User: The target is a head-tail adaptor protein from Pseudomonadota: MTSPLAGLSRTIGSALSGIFFDAVLYRDAAAAGPNDWTPGAVTTTSYPCKALADAWSAYQIAGGMVAGSDAKVLILAASLSIEPQAGDRVTVRGETYALVSDGGSRPAVMGDPAKALWECRGRR

The starting binder is a nanobody: DVQLQASGGGSVQAGGSLRLSCVASQNISTFPATGWYRQVPGSQRERVALIVLESILYAGSVEGRFTISRDNAKNSIYLQMNNLKPEDSAVYYCRAVKDDDYWGQGTQVTVSS

Computed backbone of the complex, before any changes:
């Protein structure tokens, strides 16, 4: 039986899907090299999602949490099959943002046990 | 059905300020998204400022000059616009999202040099 709380993130995600843009999250993984001095191949996996990107507030920049050129990248949790992490890159509306953890990028959790948004710090 | 009434537009010289208001016909405190868009004739509406759950987003062109806020007791959304530029001239629409999209009727902002 599905918990009513487990469905809230999907309900919020459906309501918000018309505001967010189609986006793609890219994640690199390196295979082990054949020896210690030969790097392995890097594989890039793409994950479609829904995202918005915008500037951080002047208050957050002044407080040193983010650089002035950084973007706030919101990702609908229901639209992304993995959890975003530092080192991932998100492309939305023709701009690519590297996700960085410096200064506190964190997933957003919407006042209940279900996640609805990931709030990420992006660097172009 | 939700009705949104936008007001506060007008004409102002570059560098001036305006405060837009949008009053909702019902409680919008639980709406996942509320905000402001603008449209110049011949173009699509573009996002200006948006409150998505607990997150606030601004278009890069208005960051540091515009401030969005919401007063849940008055069912209202505000846009404080400072240091206005001629390129800010547009019709400004408030938007609220719940089970559907709801739009205000628009309020004209005209900034002259």

Where do they meet?

Advisor: The target's site includes helical Ile12, Ala15, Leu16, Gly18 and Ile19, loop residues Phe20 and Met110, and strand residues Leu52, Ala53, Asp54, Lys72, Leu74, Ala116, Leu117 and Glu119. The nanobody initially approaches mainly with CDR2. Numbering is sequential along each chain, with no antibody scheme. Every structure and effect here comes from a prediction model, and nothing is measured in a lab.

User: Substitutions are always the binder's, and the contacts we name for them are the target's. What about Ser55Tyr with Ile56Val in CDR2? Ser55 touches Leu74 and hydrogen-bonds to Glu119, while Ile56's backbone bonds to Lys72.

Advisor: Predicted affinity holds steady, so the starting design remains the incumbent, our best so far. Tyr55 lies against Leu74, Leu117 and Glu119, perhaps compensating for the lost hydrogen bond. Val56 keeps the backbone bond, which needs no particular side chain.

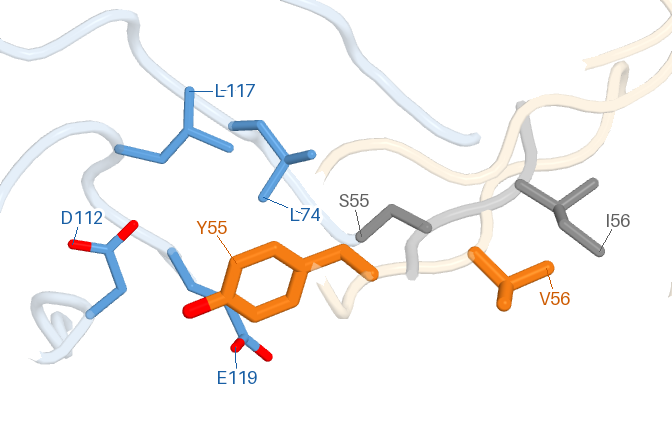
Ser55Tyr and Ile56Val near target Leu74, Leu117 and Glu119, with old side chains gray, new ones orange and target residues blue. Each close-up shows one of several predicted models, with close polar atoms joined by dashes; the text follows the consensus of the predictions, so the two can differ.

User: And Leu57Met with Tyr58Phe, also in CDR2? Leu57 contacts Leu52, Asp54, Lys72 and Leu74; Tyr58's backbone bonds to Asp54.

Advisor: This mutant is predicted to bind more tightly and becomes the incumbent. Met57 rests on Leu52, Ala53, Lys72 and Leu74, while Phe58 only grazes Asp54 and Ala55. Flexible methionine may fit the strands better than branched leucine, though the two substitutions aren't separated.

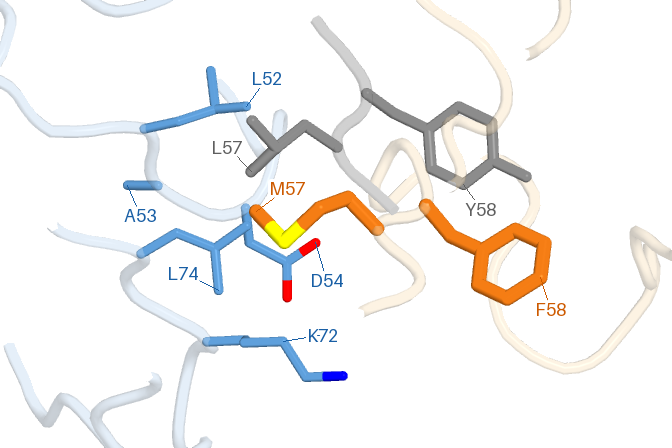
Leu57Met and Tyr58Phe beside target Leu52, Ala53, Asp54, Lys72 and Leu74.

User: What about Leu50Ile, Val52Phe and Ala59Val? Leu50 brushes Ile19 and Leu52, Val52 sits against Leu16, Phe20, Leu74 and Leu117, and Ala59 has no lasting contact.

Advisor: Predicted affinity falls. The binder docks differently, with Ile50 on Ala15, Phe52 retaining only Leu16 and Val59 still free. The ring may be too large for valine's hydrophobic niche.

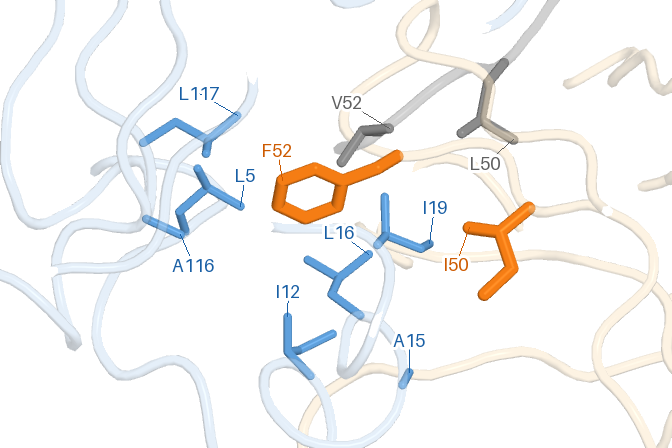
Val52Phe and Leu50Ile near target Ala15, Leu16, Ile19 and Leu117.

User: Suppose Ser55Phe accompanies Arg95Tyr in CDR3. Ser55 still meets Leu74 and Glu119, and Arg95 skims Ile19.

Advisor: The pair is predicted to weaken binding. Phe55 reaches Asp112, Leu117 and Glu119, and Tyr95 leans on Ile19, but the binder shifts and its Val52 loses Phe20 and Leu74. The new contacts may come at the expense of that hydrophobic fit.

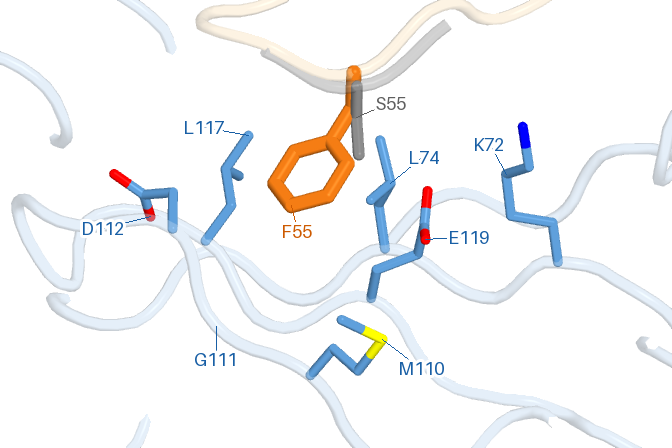
Ser55Phe among target Leu74, Asp112, Leu117 and Glu119.

User: How do Val52Ile, Ser55Tyr and Met57Leu fare? They replace the residues on the Leu16 patch, on Glu119 and across the strands, respectively.

Advisor: The predicted effect is negative. In a shifted pose, Ile52 keeps only Leu16, Tyr55 meets Leu117 and Glu119, and Leu57 keeps only Leu74. The binder's Ile56 also loses its bond to Lys72. Giving up methionine's reach is one plausible cause.

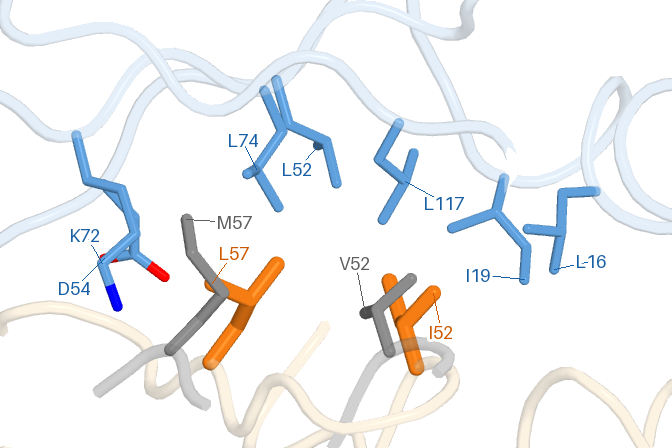
Met57Leu and Val52Ile near target Leu16, Leu52, Lys72 and Leu74.

User: And Met57Asp with Phe58Met? Met57 spans Leu52, Ala53, Lys72 and Leu74, while Phe58 hardly touches Asp54 and Ala55.

Advisor: This mutant is predicted to bind more weakly, and its placement is too uncertain to read contacts. Aspartate would put a charge against two target leucines and near the target's Asp54, which is probably unfavorable.

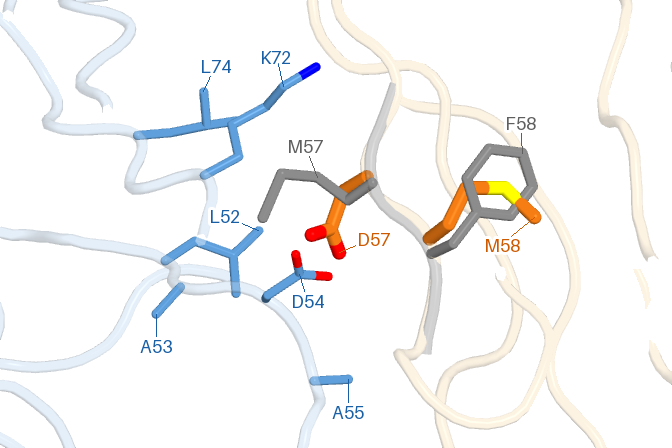
Met57Asp and Phe58Met, overlaid on the earlier pose, near target Leu52, Asp54, Lys72 and Leu74.

User: What of Leu50Gln with Phe58Ser? Both old residues make light contacts, Leu50 with Ile19 and Leu52, Phe58 with Asp54 and Ala55.

Advisor: Predicted affinity falls sharply, and no reliable pose emerges. Such light contacts don't explain so large a drop. These hydrophobic side chains may help support CDR2 itself.

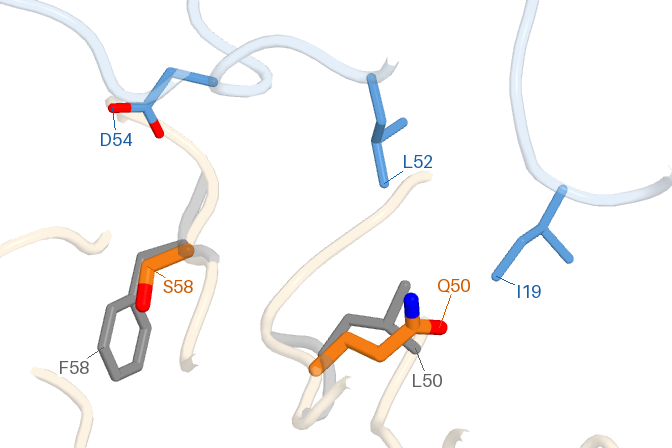
Leu50Gln and Phe58Ser, overlaid on the earlier pose, near target Ile19, Leu52 and Asp54.

User: Consider Ala33Val in CDR1 with Leu53Tyr and Phe58His in CDR2. Ala33 brushes Leu16 and Ile19, Leu53 rests on Ile12 and Leu117, and Phe58 grazes Asp54 and Ala55.

Advisor: Together they are expected to reduce affinity. The binder slides, leaving Val33 just touching Ile12, Tyr53 on Ala116 and His58 without a stable partner. Its Pro32 loses Leu16 and its Val52 loses Phe20, suggesting that added bulk unseats it from the helix.

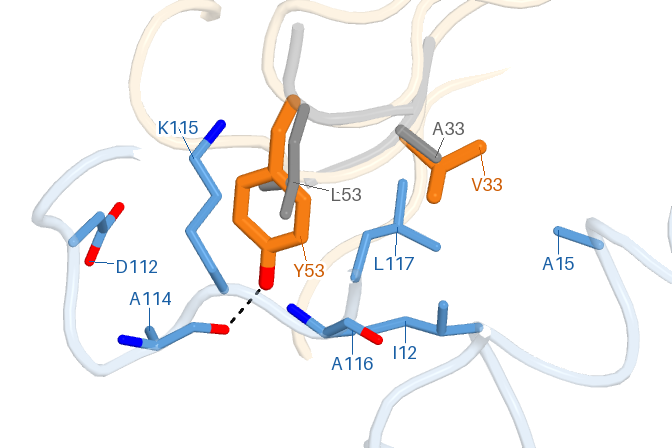
Leu53Tyr and Ala33Val near target Ile12, Ala116 and Leu117, with the old binder overlaid on the new pose.

User: What happens with Val52Asn and Ser55Gly? Val52 contacts Leu16, Phe20, Leu74 and Leu117; Ser55 contacts Leu74 and Glu119.

Advisor: The mutant is predicted to bind much more weakly, with no dependable placement. Asparagine would bring a polar amide into a greasy patch, while glycine gives up serine's contacts and may loosen the loop.

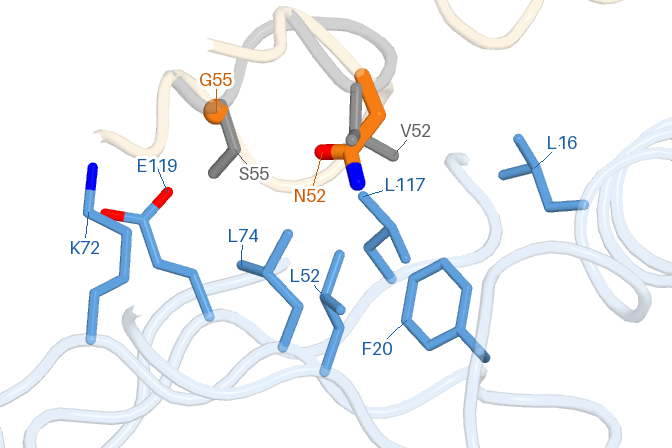
Val52Asn and Ser55Gly, overlaid on the earlier pose, near target Leu16, Phe20, Leu74 and Glu119.

User: And Leu50Trp with Phe58Asn, replacing the light contacts to Ile19, Leu52, Asp54 and Ala55?

Advisor: These are predicted to weaken binding, and the pose is uncertain. Tryptophan may crowd the interface, but every mutant altering position 50 carries other substitutions, so the cause stays open.

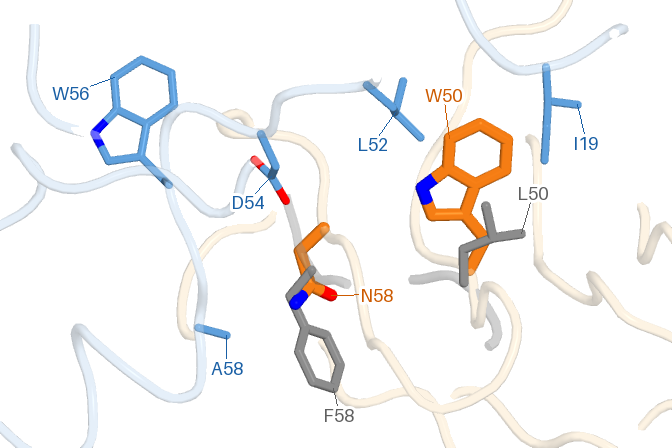
Phe58Asn and Leu50Trp near target Ile19, Leu52 and Asp54.

User: How about Pro32Leu in CDR1 with Ser55Ile and Phe58Ile? Pro32 touches Leu16, Ser55 meets Leu74 and Glu119, and Phe58 skims Asp54 and Ala55.

Advisor: Predicted affinity rises, making this the incumbent. Leu32 covers both Ile12 and Leu16, Ile55 lies against Lys72, Leu74 and Glu119, and Ile58's backbone bonds to Asp54. In CDR3, Arg95 settles on Ile19 and Val97 on Leu16. Broader aliphatic packing probably helps, though no single substitution can take the credit.

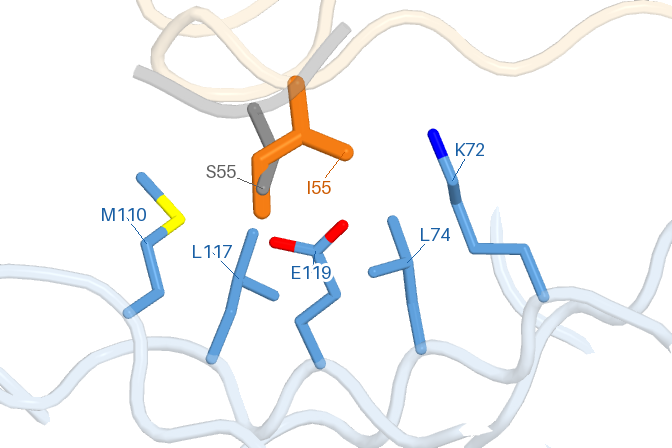
Ser55Ile among target Lys72, Leu74, Leu117 and Glu119.

User: What if Met57Leu and Ile58Tyr restore the starting residues there? Met57 now spans Leu52, Ala53, Asp54, Lys72 and Leu74, and Ile58 has its bond to Asp54.

Advisor: The predicted effect is strongly negative. Leu57 holds only Leu74, and Tyr58 has no persistent contact. This pair engaged the strands in the starting design, so its fit apparently depends on the surrounding residues.

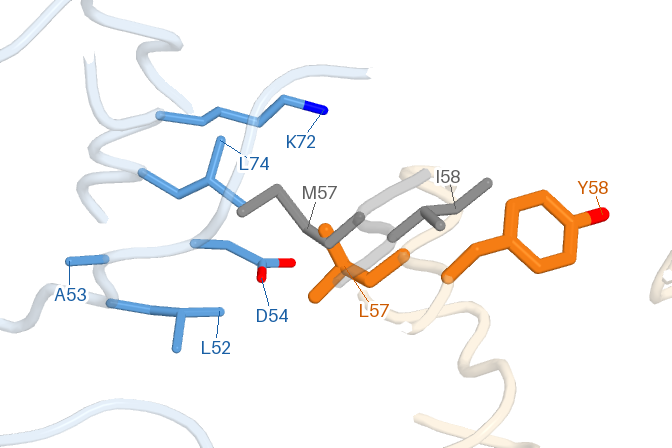
Met57Leu and Ile58Tyr beside target Leu52, Asp54, Lys72 and Leu74.

User: And Val52Tyr with Met57His? Val52 now rests on Leu16, Ile19 and Phe20, and Met57 on the strands.

Advisor: They are expected to reduce affinity greatly, and the model finds no convincing pose. Rigid rings with polar groups probably suit neither of these largely hydrophobic spots.

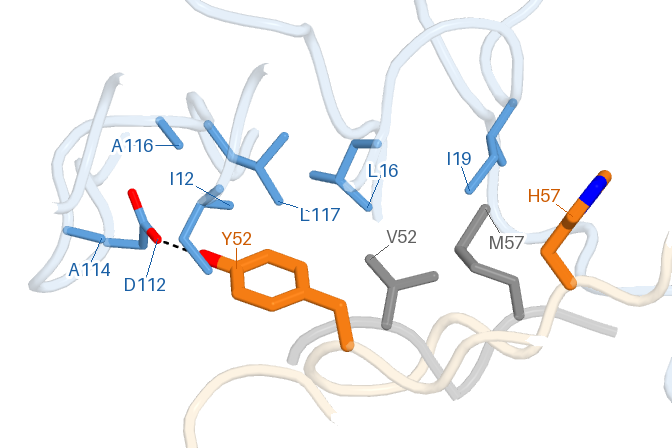
Val52Tyr and Met57His, with target Ile12, Leu16, Ile19 and Leu117.

User: What about Val52Asp with Leu53Glu? Val52 has those same partners, and Leu53 contacts Leu16 and Leu117.

Advisor: Predicted affinity falls steeply, with no trustworthy pose. Burying adjacent carboxylates against hydrophobic side chains would strip away their water without supplying a countercharge, a likely reason.

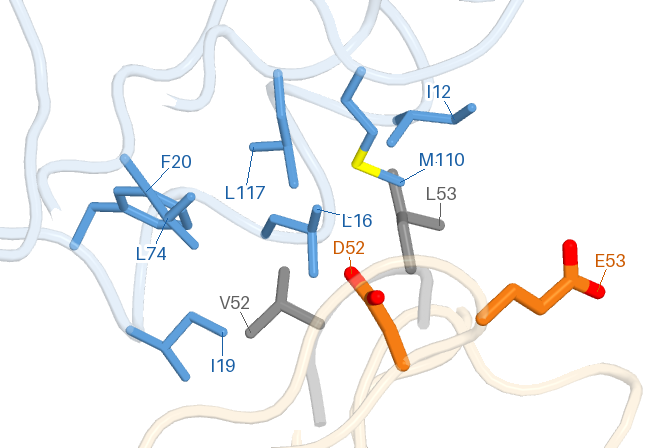
Val52Asp and Leu53Glu, overlaid on the earlier pose, near target Leu16, Ile19, Phe20 and Leu117.

User: Take Val52Ile, Ile56Tyr and Ile58Leu. Val52 sits on Leu16, Ile19 and Phe20, while the backbones of Ile56 and Ile58 bond to Lys72 and Asp54.

Advisor: Predicted binding is about the same, so the incumbent stays. Ile52 contacts Leu16, Tyr56 preserves the backbone bond, and Leu58 merely brushes Asp54. New contacts from the binder's Arg47 to Leu52 and Val97 to Ile19 may offset the losses.

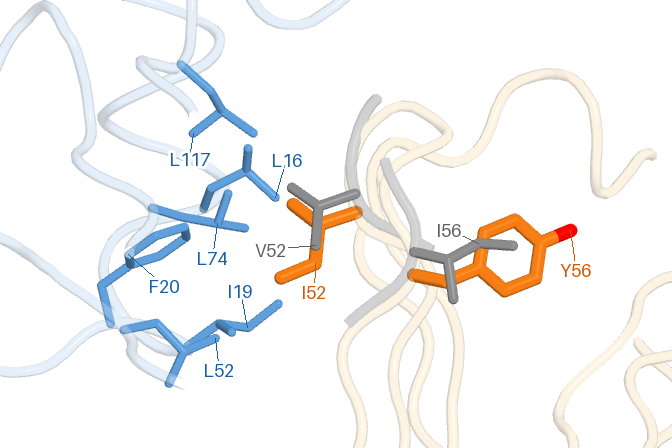
Val52Ile and Ile56Tyr near target Leu16, Ile19, Phe20 and Leu74.

User: And Val52Ile with Arg95Ile? Val52 touches Leu16, Ile19 and Phe20; Arg95 lies on Ile19 and hydrogen-bonds to Gly18's backbone.

Advisor: This combination is predicted to strengthen binding and becomes the incumbent. Ile52 keeps all of valine's partners. Ile95 only grazes Ile19, but the binder's Val97 now reaches it. A more hydrophobic surface may suit the helix, although Val52Ile's mixed history means neither substitution can be singled out.

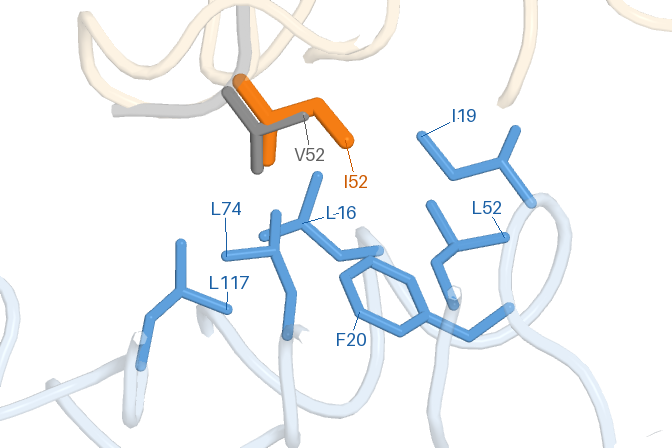
Val52Ile against target Leu16, Ile19 and Phe20.

User: What about Ile28Val in CDR1 with Lys98Val and Asp99Gly in CDR3? Only Lys98 touches the target, lightly, at Ala15.

Advisor: Predicted affinity is essentially unchanged, and the incumbent stands. Val28 stays clear of the target, while Val98 and Gly99 just skim Ala15. These positions seem too peripheral to matter much.

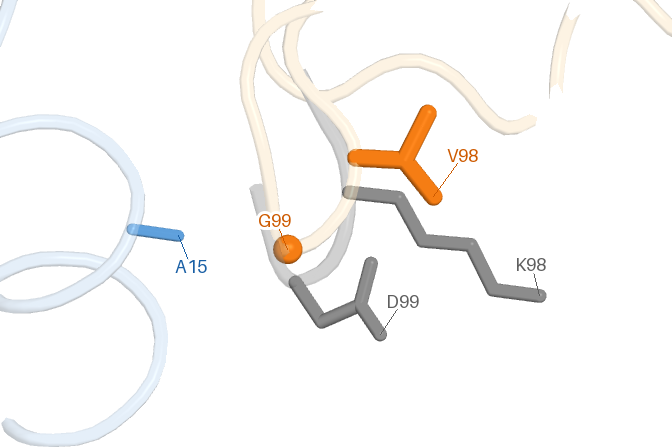
Lys98Val and Asp99Gly near target Ala15.

User: And Glu54Gly in CDR2 with Asp99Gly? Neither old residue has a steady contact.

Advisor: The predicted effect is neutral, so neither is kept. Gly54 makes no lasting contact, Gly99 brushes Ala15, and the binder's Ile55 picks up Lys72. The two acidic side chains apparently contribute little.

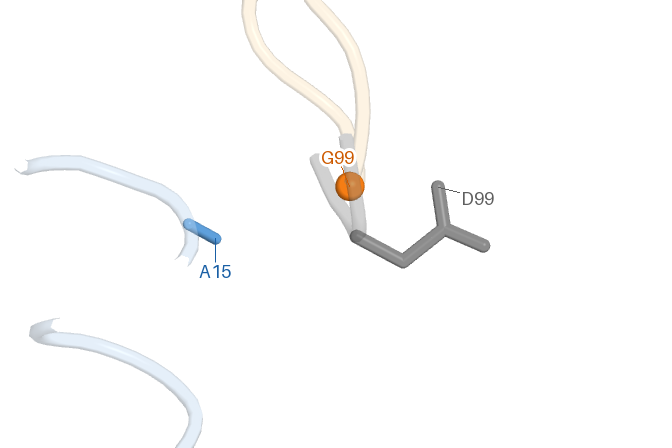
Asp99Gly near target Ala15.

User: Which design comes out best overall?

Advisor: The one carrying Pro32Leu, Val52Ile, Ser55Ile, Leu57Met, Tyr58Ile and Arg95Ile: DVQLQASGGGSVQAGGSLRLSCVASQNISTFLATGWYRQVPGSQRERVALIILEIIMIAGSVEGRFTISRDNAKNSIYLQMNNLKPEDSAVYYCIAVKDDDYWGQGTQVTVSS

It is predicted to bind far more tightly than the starting nanobody, though confidence in the modelled interface is only moderate.

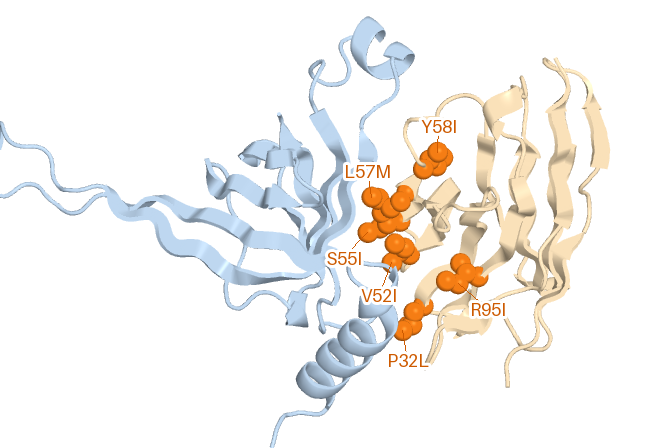
The final complex, with the target pale blue, the binder pale orange and side chains that differ from the start shown as orange spheres.

User: So what does this target want from a binder?

Advisor: The predictions favor aliphatic side chains over the target's hydrophobic patch of Ile12, Leu16, Ile19, Phe20 and Leu117. The binder supplies them with Leu32, Ile52, Leu53 and Val97, with Ile95 at the edge.

Along the target's strands, they favor the binder's flexible Met57, reaching from Leu52 to Leu74, and Ile55 against Leu74 and Glu119. The backbones of binder residues 56 and 58 bond to Lys72 and Asp54, and framework Arg47 forms a salt bridge with Asp54. Position 56 tolerates different side chains, while 58 does best in designs with isoleucine or leucine.

The predictions disfavor mutants with aromatic, polar or acidic residues at binder positions 52, 53 and 57, small polar residues at 58, or replacements for Leu50. Positions 28, 54, 98 and 99 appear forgiving. Because substitutions always come in groups, each of these preferences is an inference.